Antibody mutations against a RelE/ParE family toxin

A helix-borne histidine, with a phenylalanine just after it in the adjoining loop, marks the site studied here on a type II toxin-antitoxin system RelE/ParE family toxin from an unclassified Sulfuricurvum. The binder is an antibody Fv. Nothing was measured in the laboratory, so all structures and binding effects are computed predictions.

Target sequence: MRNIKTVVFSKKATYRLTKITDFIYIQTQSESMTLAYMSRLKEYIRDILIHFPESGRKCEEYGKEIRKLVYQGYSILYRLNEPKERVEIVNIFRENLP

Starting Fv: VH: EVQLVQSGAEVKKPGASVKVSCKASGYTFTDYIIYWVRQAPGQGLEWIGEIFAQNSKTNFNEKFKSRATLTVDTSTSTAYLELSSLRSEDTAVYYCARRPPIVYWGQGTLVTVSS VL: DIQMTQSPSSLSASVGDRVTITCKASQNVNKNVAWFQQKPGKAPKGLIRSASTLESGVPSRFSGSGSGTDFTLTISSLQPEDFATYYCQQSATSTITFGQGTKVEIK

This is the structural model for those sequences.
Amino acid sequence: MRNIKTVVFSKKATYRLTKITDFIYIQTQSESMTLAYMSRLKEYIRDILIHFPESGRKCEEYGKEIRKLVYQGYSILYRLNEPKERVEIVNIFRENLP
Amino acid sequence: EVQLVQSGAEVKKPGASVKVSCKASGYTFTDYIIYWVRQAPGQGLEWIGEIFAQNSKTNFNEKFKSRATLTVDTSTSTAYLELSSLRSEDTAVYYCARRPPIVYWGQGTLVTVSS
Amino acid sequence: DIQMTQSPSSLSASVGDRVTITCKASQNVNKNVAWFQQKPGKAPKGLIRSASTLESGVPSRFSGSGSGTDFTLTISSLQPEDFATYYCQQSATSTITFGQGTKVEIK
Repeated sequence: MRNIKTVVFSKKATYRLTKITDFIYIQTQSESMTLAYMSRLKEYIRDILIHFPESGRKCEEYGKEIRKLVYQGYSILYRLNEPKERVEIVNIFRENLP
Repeated sequence: EVQLVQSGAEVKKPGASVKVSCKASGYTFTDYIIYWVRQAPGQGLEWIGEIFAQNSKTNFNEKFKSRATLTVDTSTSTAYLELSSLRSEDTAVYYCARRPPIVYWGQGTLVTVSS
Repeated sequence: DIQMTQSPSSLSASVGDRVTITCKASQNVNKNVAWFQQKPGKAPKGLIRSASTLESGVPSRFSGSGSGTDFTLTISSLQPEDFATYYCQQSATSTITFGQGTKVEIK
């Protein structure tokens, strides 16, 4: 059984989270709703991947050892770093949105 | 509206099995985990295990691993807990909940094991 | 498995009192602790996630703190509806565990 302790976001994933934040703010016009939404999204990613790190489908089209988890239309691309006991989020996107 | 509706109370004899259902509605079932706990009369909460509805992968409390089976039916958005080789100490209320986060709970299913 | 040791097991308090419940983890769980309230005959109710984040609709008199191994749930001014049993839970690994519970009774 894998012992994953942490989830880290790459520079690209962090940039993508910023873009998603901007989009949600535009849609809701509410800072508090935007922060709650983004908090829940990040918490979801961490919880699923700590508890079920192999849940994502292997997706060689995005790179060697890349896996894809889907949630509410988001594709969450990640890899496992077993020596460091962590999941590394490499990208987050939706097909039809920035 | 998110709802989790569990099957009704059960009375079983020692050595039998029980299967409790948890029907979900109001959300995308395959996006979430169904998490199972139980509570014996007058006792605290005890985690049994959990199942990710997307792929049926499970984690278990080691205490239950040999006797508990968790399944989902994505066509009906229903999760199932089956507990075999029942003993009197398995008498409890069994709850399902959706996670993350743990906010939406089923109403509980009383399972009574007596001879 | 990570053990969660909750204290006290019970307490008596009056309306308006400040109530503090502690939970100690047998190893580092970072901030992966939740707190639940349960009244007799009811399913548990989530109060706090991630050690200190209030769930939606939970009154601001509830607060959580801690990181690592030591965690606290505080009720700043106890209300009649707060008499219940409280549980901590860790989810730092794929094995989830609860504290033993703390029953808060009216004095």

Numbering runs sequentially along each chain, without an antibody scheme. In the starting model that histidine, target H51, hydrogen-bonds with heavy-chain E50, N59 and R99 and the backbones of light-chain S91 and T93, and touches light-chain I96. Heavy-chain I33 and F52 cover target I48 and the target's own F52. Heavy-chain D31 and Y32 reach the region of target Y44 and Y71. This design begins as the current lead, and each variant is made from the current lead and compared with it.

Q: What does heavy-chain N59D, in CDR-H2, do to predicted affinity?

A: It falls sharply, and N59 stays. The asparagine hydrogen-bonds to the backbone of target H51 and rests against target F52, whereas the variant cannot be placed reliably on the target. Aspartate has a similar shape but trades the amide's hydrogen-bond donor for a negative charge, which probably suits this backbone contact badly.

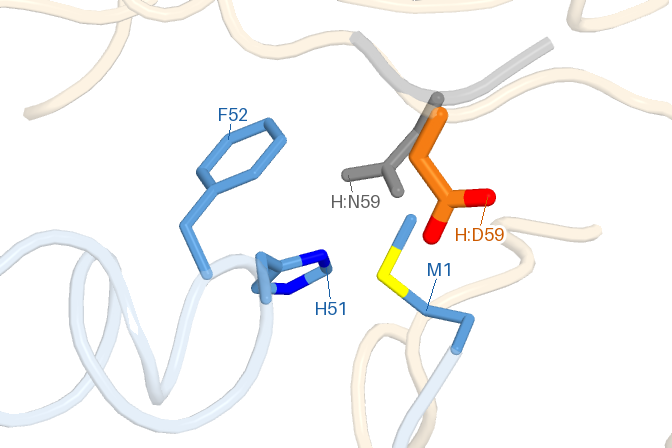
Heavy-chain N59D is shown near target M1, H51 and F52, with the old side chain gray, the new one orange and target residues blue. Dashes in these pictures mark polar contacts in a single prediction; some don't hold up in repeat predictions, and the text doesn't count them.

Q: How does heavy-chain P100N, in CDR-H3, fare?

A: It is predicted to bind about as well and is not adopted. Proline lies against target Y44 and D47, while asparagine only grazes target R40, E43 and Y44. Heavy-chain Y32 gains packing with target Y71, and heavy-chain E50 with target H51, which may offset the loss.

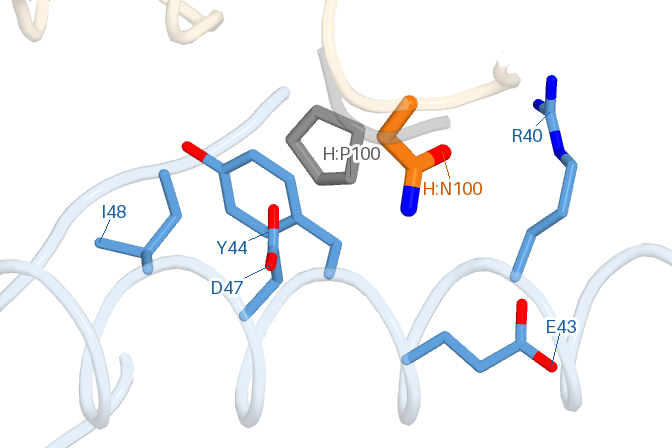
Heavy-chain P100N is shown with target R40, E43, Y44, D47 and I48.

Q: What happens when heavy-chain Y32M in CDR-H1 is combined with F52W and N59K in CDR-H2?

A: The variant is a far poorer predicted binder and is dropped. In the current lead, heavy-chain Y32 hydrogen-bonds to target Y71, heavy-chain F52 nestles among target I48, F52, S55 and L69, and heavy-chain N59 engages target H51 and F52. No trustworthy bound arrangement emerges for the variant. The lost hydroxyl, the larger ring and the new charge could each matter, and their effects cannot be separated.

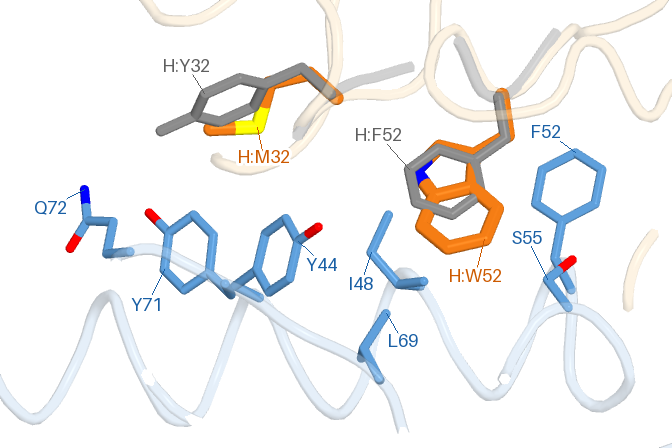
Heavy-chain F52W and Y32M appear with target residues including Y44, I48, F52, L69 and Y71.

Q: Does heavy-chain D31S, in CDR-H1, change predicted binding?

A: Predicted affinity holds level, and D31 remains. Both residues hydrogen-bond to target Y44 through their backbone and lean on target Y71. A backbone bond needs no particular side chain, which may explain why the charge is dispensable.

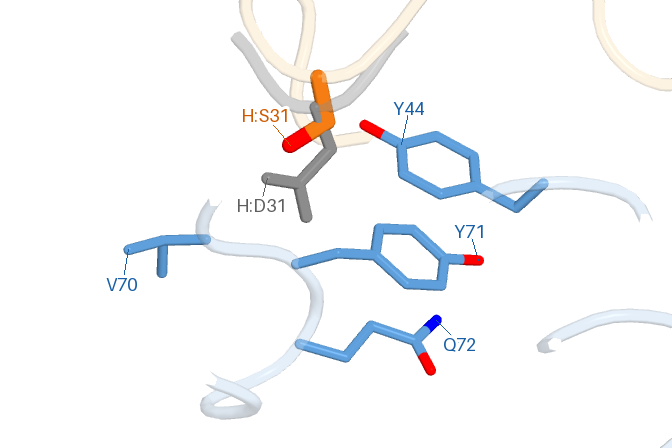
Heavy-chain D31S is drawn beside target Y44, V70, Y71 and Q72.

Q: What comes of heavy-chain I102V, in CDR-H3?

A: Predicted affinity rises, and this variant becomes the current lead. Neither residue keeps a steady contact with the target, so the contacts do not explain the gain. An indirect effect of the smaller side chain on the loop is only a possibility.

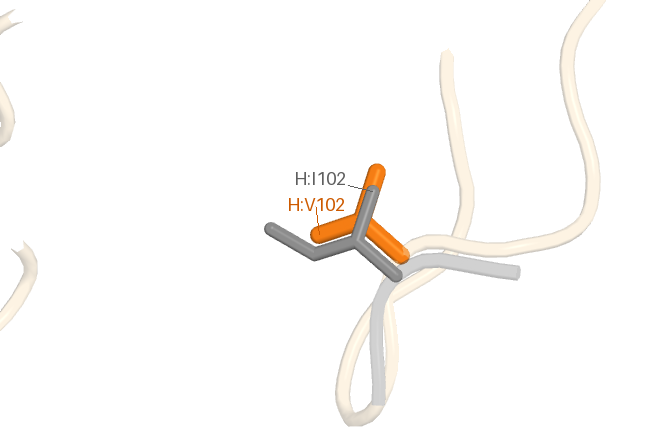
Heavy-chain I102V is shown with no target residue near enough to draw.

Q: How does heavy-chain T58V, in CDR-H2, compare?

A: It is a comparable predicted binder and is not kept. Threonine brushes target M1 and F52, and valine brushes only the latter. Exchanging a hydroxyl for a methyl seems to matter little on this fringe of the interface.

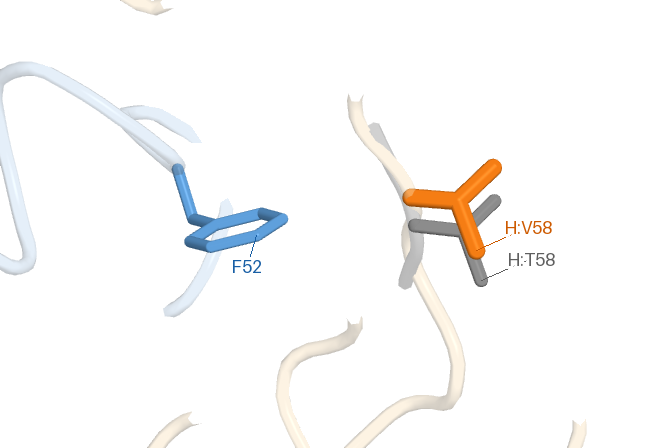
Heavy-chain T58V appears beside target F52.

Q: What is the effect of heavy-chain N55V, in CDR-H2?

A: The variant is predicted to bind better, so V55 joins V102 in the current lead. The asparagine bonds to the backbone of target S55 in the starting model, but makes only glancing contact in the I102V design. Valine settles against that serine, suggesting that a compact, branched side chain fits better than a loosely engaged amide.

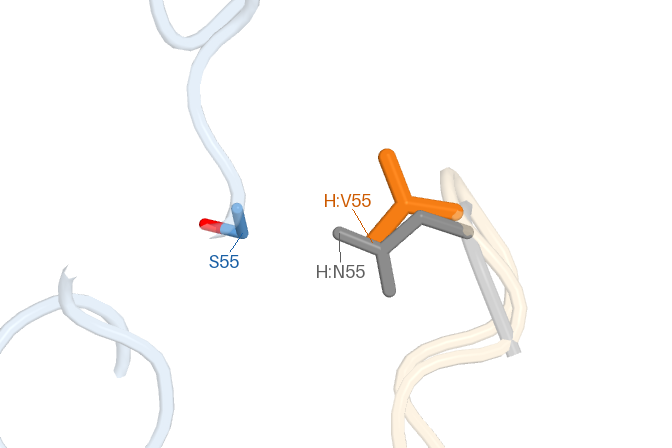
Heavy-chain N55V appears beside target S55.

Q: Where does heavy-chain R99H, in CDR-H3, take predicted affinity?

A: It falls, and R99 is retained. Arginine forms a salt bridge with target D47. Histidine instead lies against target D47 and H51, and heavy-chain E50 adds packing with that H51. Shorter and usually neutral, histidine probably cannot replace arginine's reach and charge.

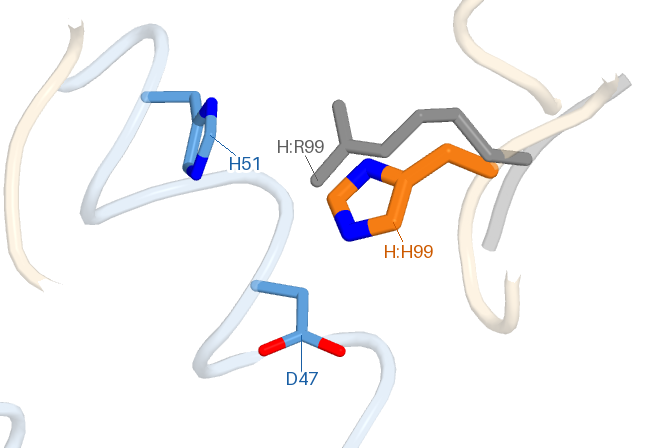
Heavy-chain R99H is shown with target D47 and H51.

Q: What does heavy-chain F52Y, in CDR-H2, produce?

A: It gives a poorer predicted binder and is set aside. Both rings contact target I48, F52, S55 and L69, but their neighbours change. Heavy-chain D31 loses its bond to target Y44, heavy-chain Y32 its bond to target Y71, and heavy-chain I33 its contact with target I48. Heavy-chain D31 picks up target Q72, and heavy-chain R99 gains packing with target H51, apparently without compensating. Accommodating a hydroxyl in this largely nonpolar patch may displace CDR-H1.

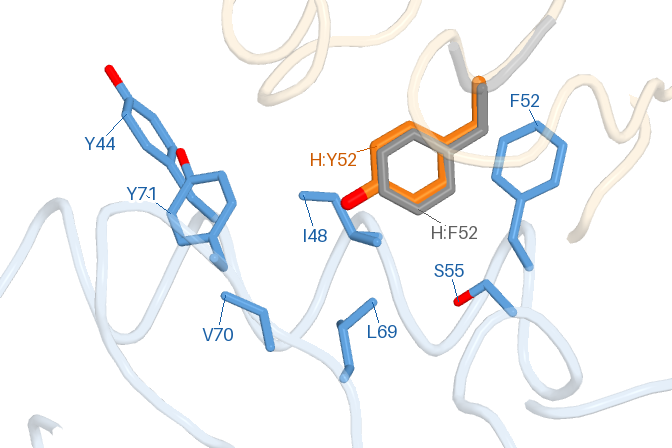
Heavy-chain F52Y is drawn among target Y44, I48, F52, S55, L69, V70 and Y71.

Q: How do heavy-chain D31L in CDR-H1, heavy-chain T58H in CDR-H2 and light-chain S91I in CDR-L3 perform together?

A: Predicted affinity falls steeply, and none is kept. Heavy-chain L31 preserves the contacts with target Y44 and Y71, heavy-chain H58 still skims target F52, and light-chain I91 keeps the backbone bond to target H51. Elsewhere, heavy-chain F52 parts from target L69 and heavy-chain Q54 loses its bond to the backbone of target V70, though heavy-chain R99 gains packing with target H51. Added bulk may shift CDR-H2, but no single mutation can be blamed.

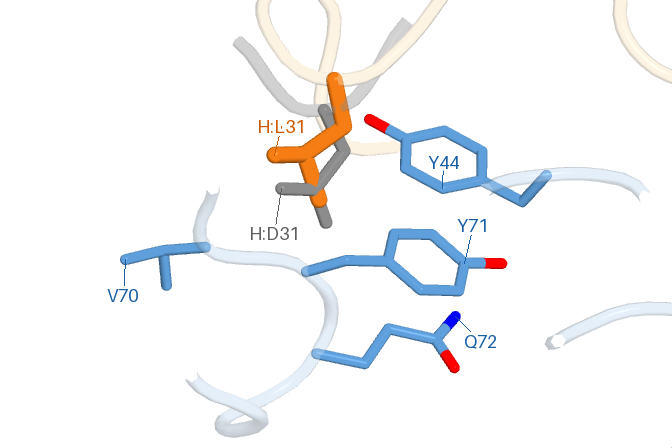
Heavy-chain D31L is shown with target Y44, V70, Y71 and Q72.

Q: What follows from heavy-chain P100A, in CDR-H3?

A: The variant is predicted to bind much worse, so proline stays. Alanine keeps the contact with target D47 but loses target Y44. New packing of heavy-chain Y32, E50 and P101 against target Y71, H51 and R40, respectively, does not rescue it. Asparagine also gives up the ring and close contact with Y44, yet is tolerated in the starting design, so those losses are an incomplete explanation. Alanine may be too small, or the intervening mutations may matter.

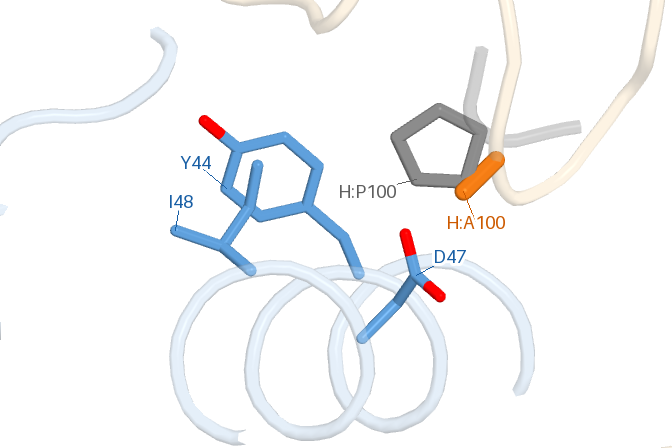
Heavy-chain P100A appears with target Y44, D47 and I48.

Q: How does heavy-chain T58V fare now that V55 is in the same loop?

A: Predicted affinity is again essentially unchanged, and T58 stays. Faint contact with target M1 and F52 once more narrows to target F52 alone, with no sign of cooperation between the valines.

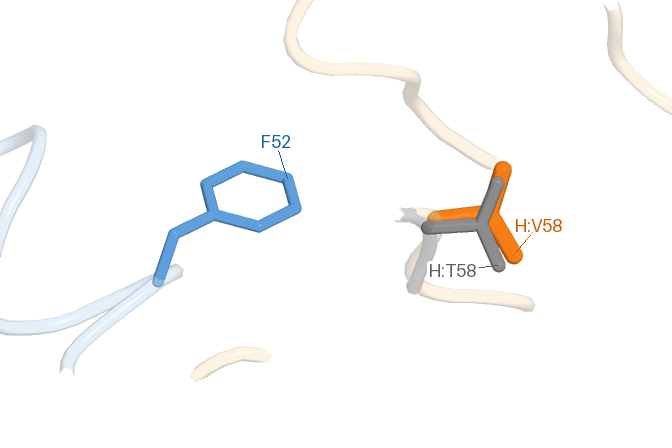
Heavy-chain T58V is drawn next to target F52.

Q: What does heavy-chain V55Q, in CDR-H2, do?

A: Predicted affinity falls, and valine is retained. Glutamine maintains contact with target S55 and adds a hydrogen bond to its backbone, while heavy-chain D31 gains one to the backbone of target Q72. These contacts alone do not explain the decline. Ordering a flexible amide and stripping away its water may cost more than the bond returns, consistent with valine also outperforming asparagine.

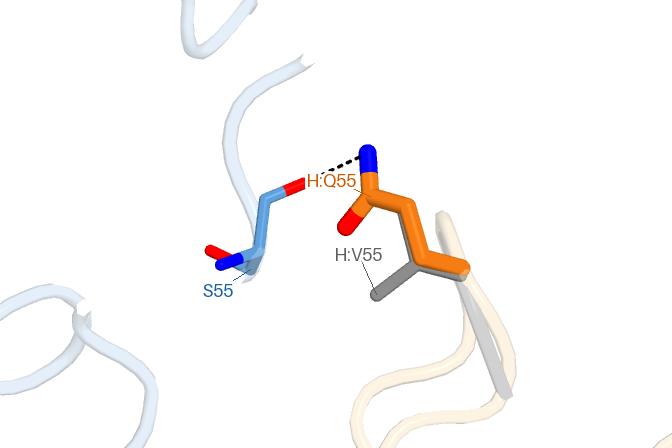
Heavy-chain V55Q is shown beside target S55.

Q: How does heavy-chain D31F, in CDR-H1, compare with the current lead?

A: It is predicted to bind about equally and is not carried forward. The backbone bond to target Y44 persists, and the ring extends contact from target Y71 to V70 and Q72. Together with the serine result, this suggests that the backbone does the useful work here.

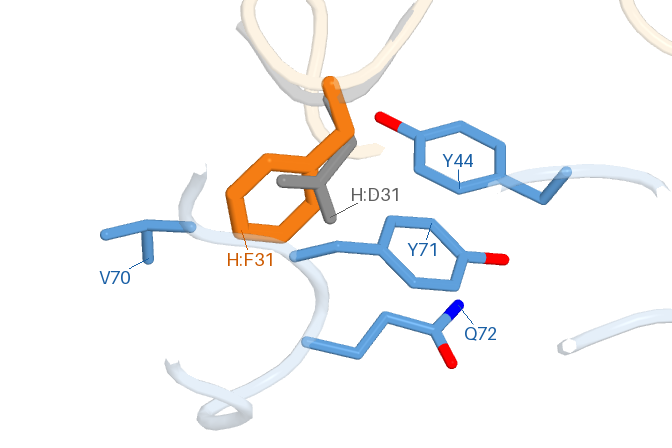
Heavy-chain D31F appears with target Y44, V70, Y71 and Q72.

Q: What is the result of light-chain R49N, in the framework?

A: Predicted affinity hardly moves, and R49 remains. Arginine's salt bridge with target E43 gives way to a passing contact between asparagine and target R40. The ion pair may contribute little because water also solvates both charges well.

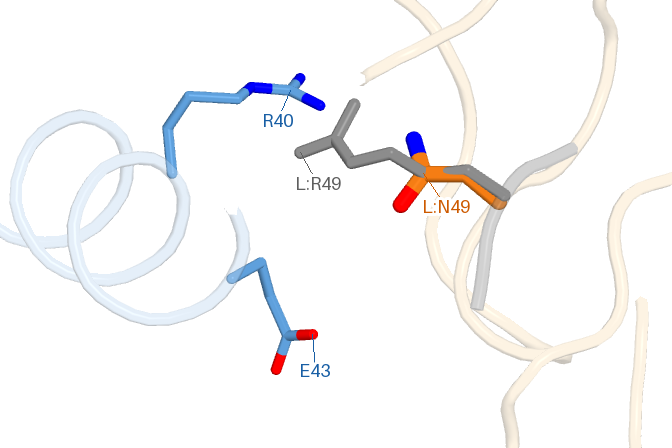
Light-chain R49N is drawn with target R40 and E43.

Q: What happens with heavy-chain Y32P, in CDR-H1?

A: A far poorer predicted binder results, and Y32 is kept. Tyrosine rests against target Y44 and hydrogen-bonds to target Y71, while the variant has no dependable modelled placement. Proline lacks the aromatic ring and hydroxyl and restricts the backbone, so lost contacts and a distorted loop are both plausible causes.

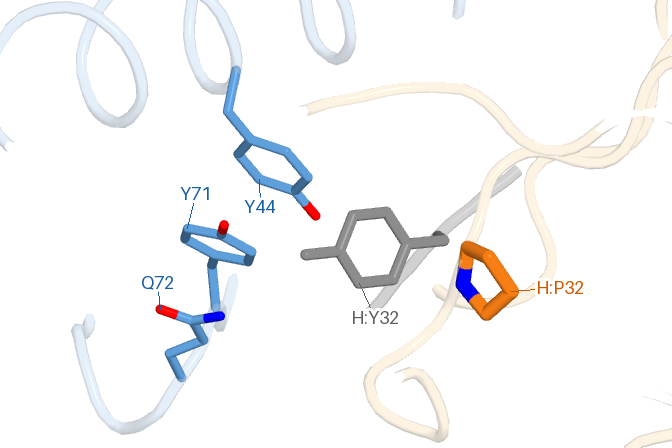
Heavy-chain Y32P is laid onto the earlier design's pose, beside target Y44, Y71 and Q72.

Q: How does heavy-chain K57T, in CDR-H2, affect the prediction?

A: The variant is predicted to bind worse and is discarded. Lysine spans target F52 and S55, whereas threonine reaches only the phenylalanine. Lysine's length probably helps, although a role for its charge cannot be excluded.

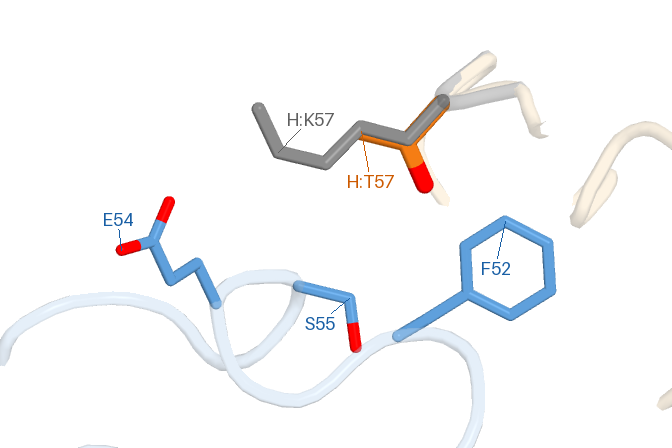
Heavy-chain K57T is shown with target F52, E54 and S55.

Q: What comes of combining heavy-chain Q54K in CDR-H2 with light-chain N30D and N32L in CDR-L1?

A: The variant is a better predicted binder and becomes the current lead. Heavy-chain K54 preserves glutamine's bond to the backbone of target V70 and adds contact with target L69. Light-chain L32 meets target R46, where asparagine had no lasting contact, and light-chain position 30 has none before or after. Heavy-chain E50 and R99 gain packing with target H51, and heavy-chain P100 with target I48, while the salt bridge from heavy-chain R99 to target D47 disappears. Broader packing may outweigh that loss, but no mutation can be credited individually.

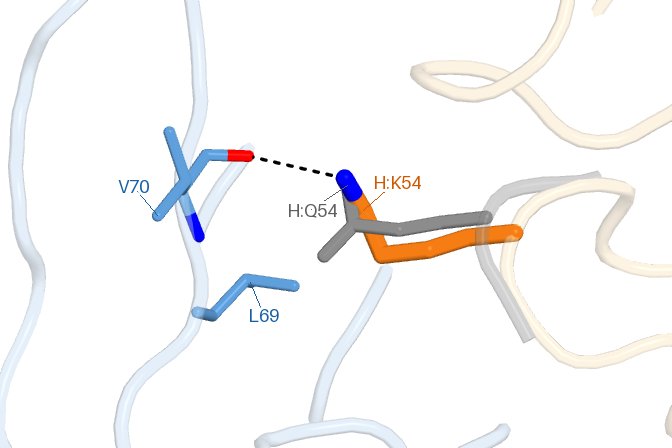
Heavy-chain Q54K appears with target L69 and V70.

This last variant is the best overall and is predicted to bind far better than the starting Fv, with a confidently modelled interface. It carries heavy-chain Q54K, N55V and I102V and light-chain N30D and N32L.

Final Fv: VH: EVQLVQSGAEVKKPGASVKVSCKASGYTFTDYIIYWVRQAPGQGLEWIGEIFAKVSKTNFNEKFKSRATLTVDTSTSTAYLELSSLRSEDTAVYYCARRPPVVYWGQGTLVTVSS VL: DIQMTQSPSSLSASVGDRVTITCKASQNVDKLVAWFQQKPGKAPKGLIRSASTLESGVPSRFSGSGSGTDFTLTISSLQPEDFATYYCQQSATSTITFGQGTKVEIK

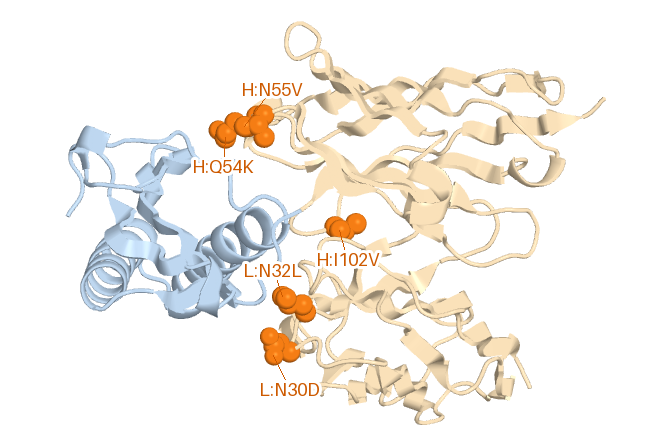
The whole final complex is shown with the target pale blue, the binder pale orange and side chains that differ from the start as orange spheres.

The predictions favor a binder that surrounds target H51 with hydrogen-bonding partners: heavy-chain E50, a neutral amide at N59, a long arginine at R99, and the backbones of light-chain S91 and T93. Over target I48, F52 and L69 they favor nonpolar cover from heavy-chain I33 and F52. Around target Y44, the preferred design keeps heavy-chain P100 and Y32, which also bonds to target Y71. Beside target S55, compact heavy-chain V55 and long K57 do best among the residues tried. Heavy-chain V102 helps without steady target contact, while heavy-chain K54 and light-chain D30 and L32 are supported only as a group.

In the heavy chain, the predictions disfavor aspartate at 59, proline at 32 and alanine at 100 most strongly, followed by tyrosine at 52, amides at 55, threonine at 57 and histidine at 99. The single mutations tried at heavy-chain 31 and 58 and light-chain 49 make little difference. An extra hydrogen bond or salt bridge does not by itself raise predicted affinity here, and the models appear to favor side chains that fit closely while leaving their neighbours' contacts largely in place.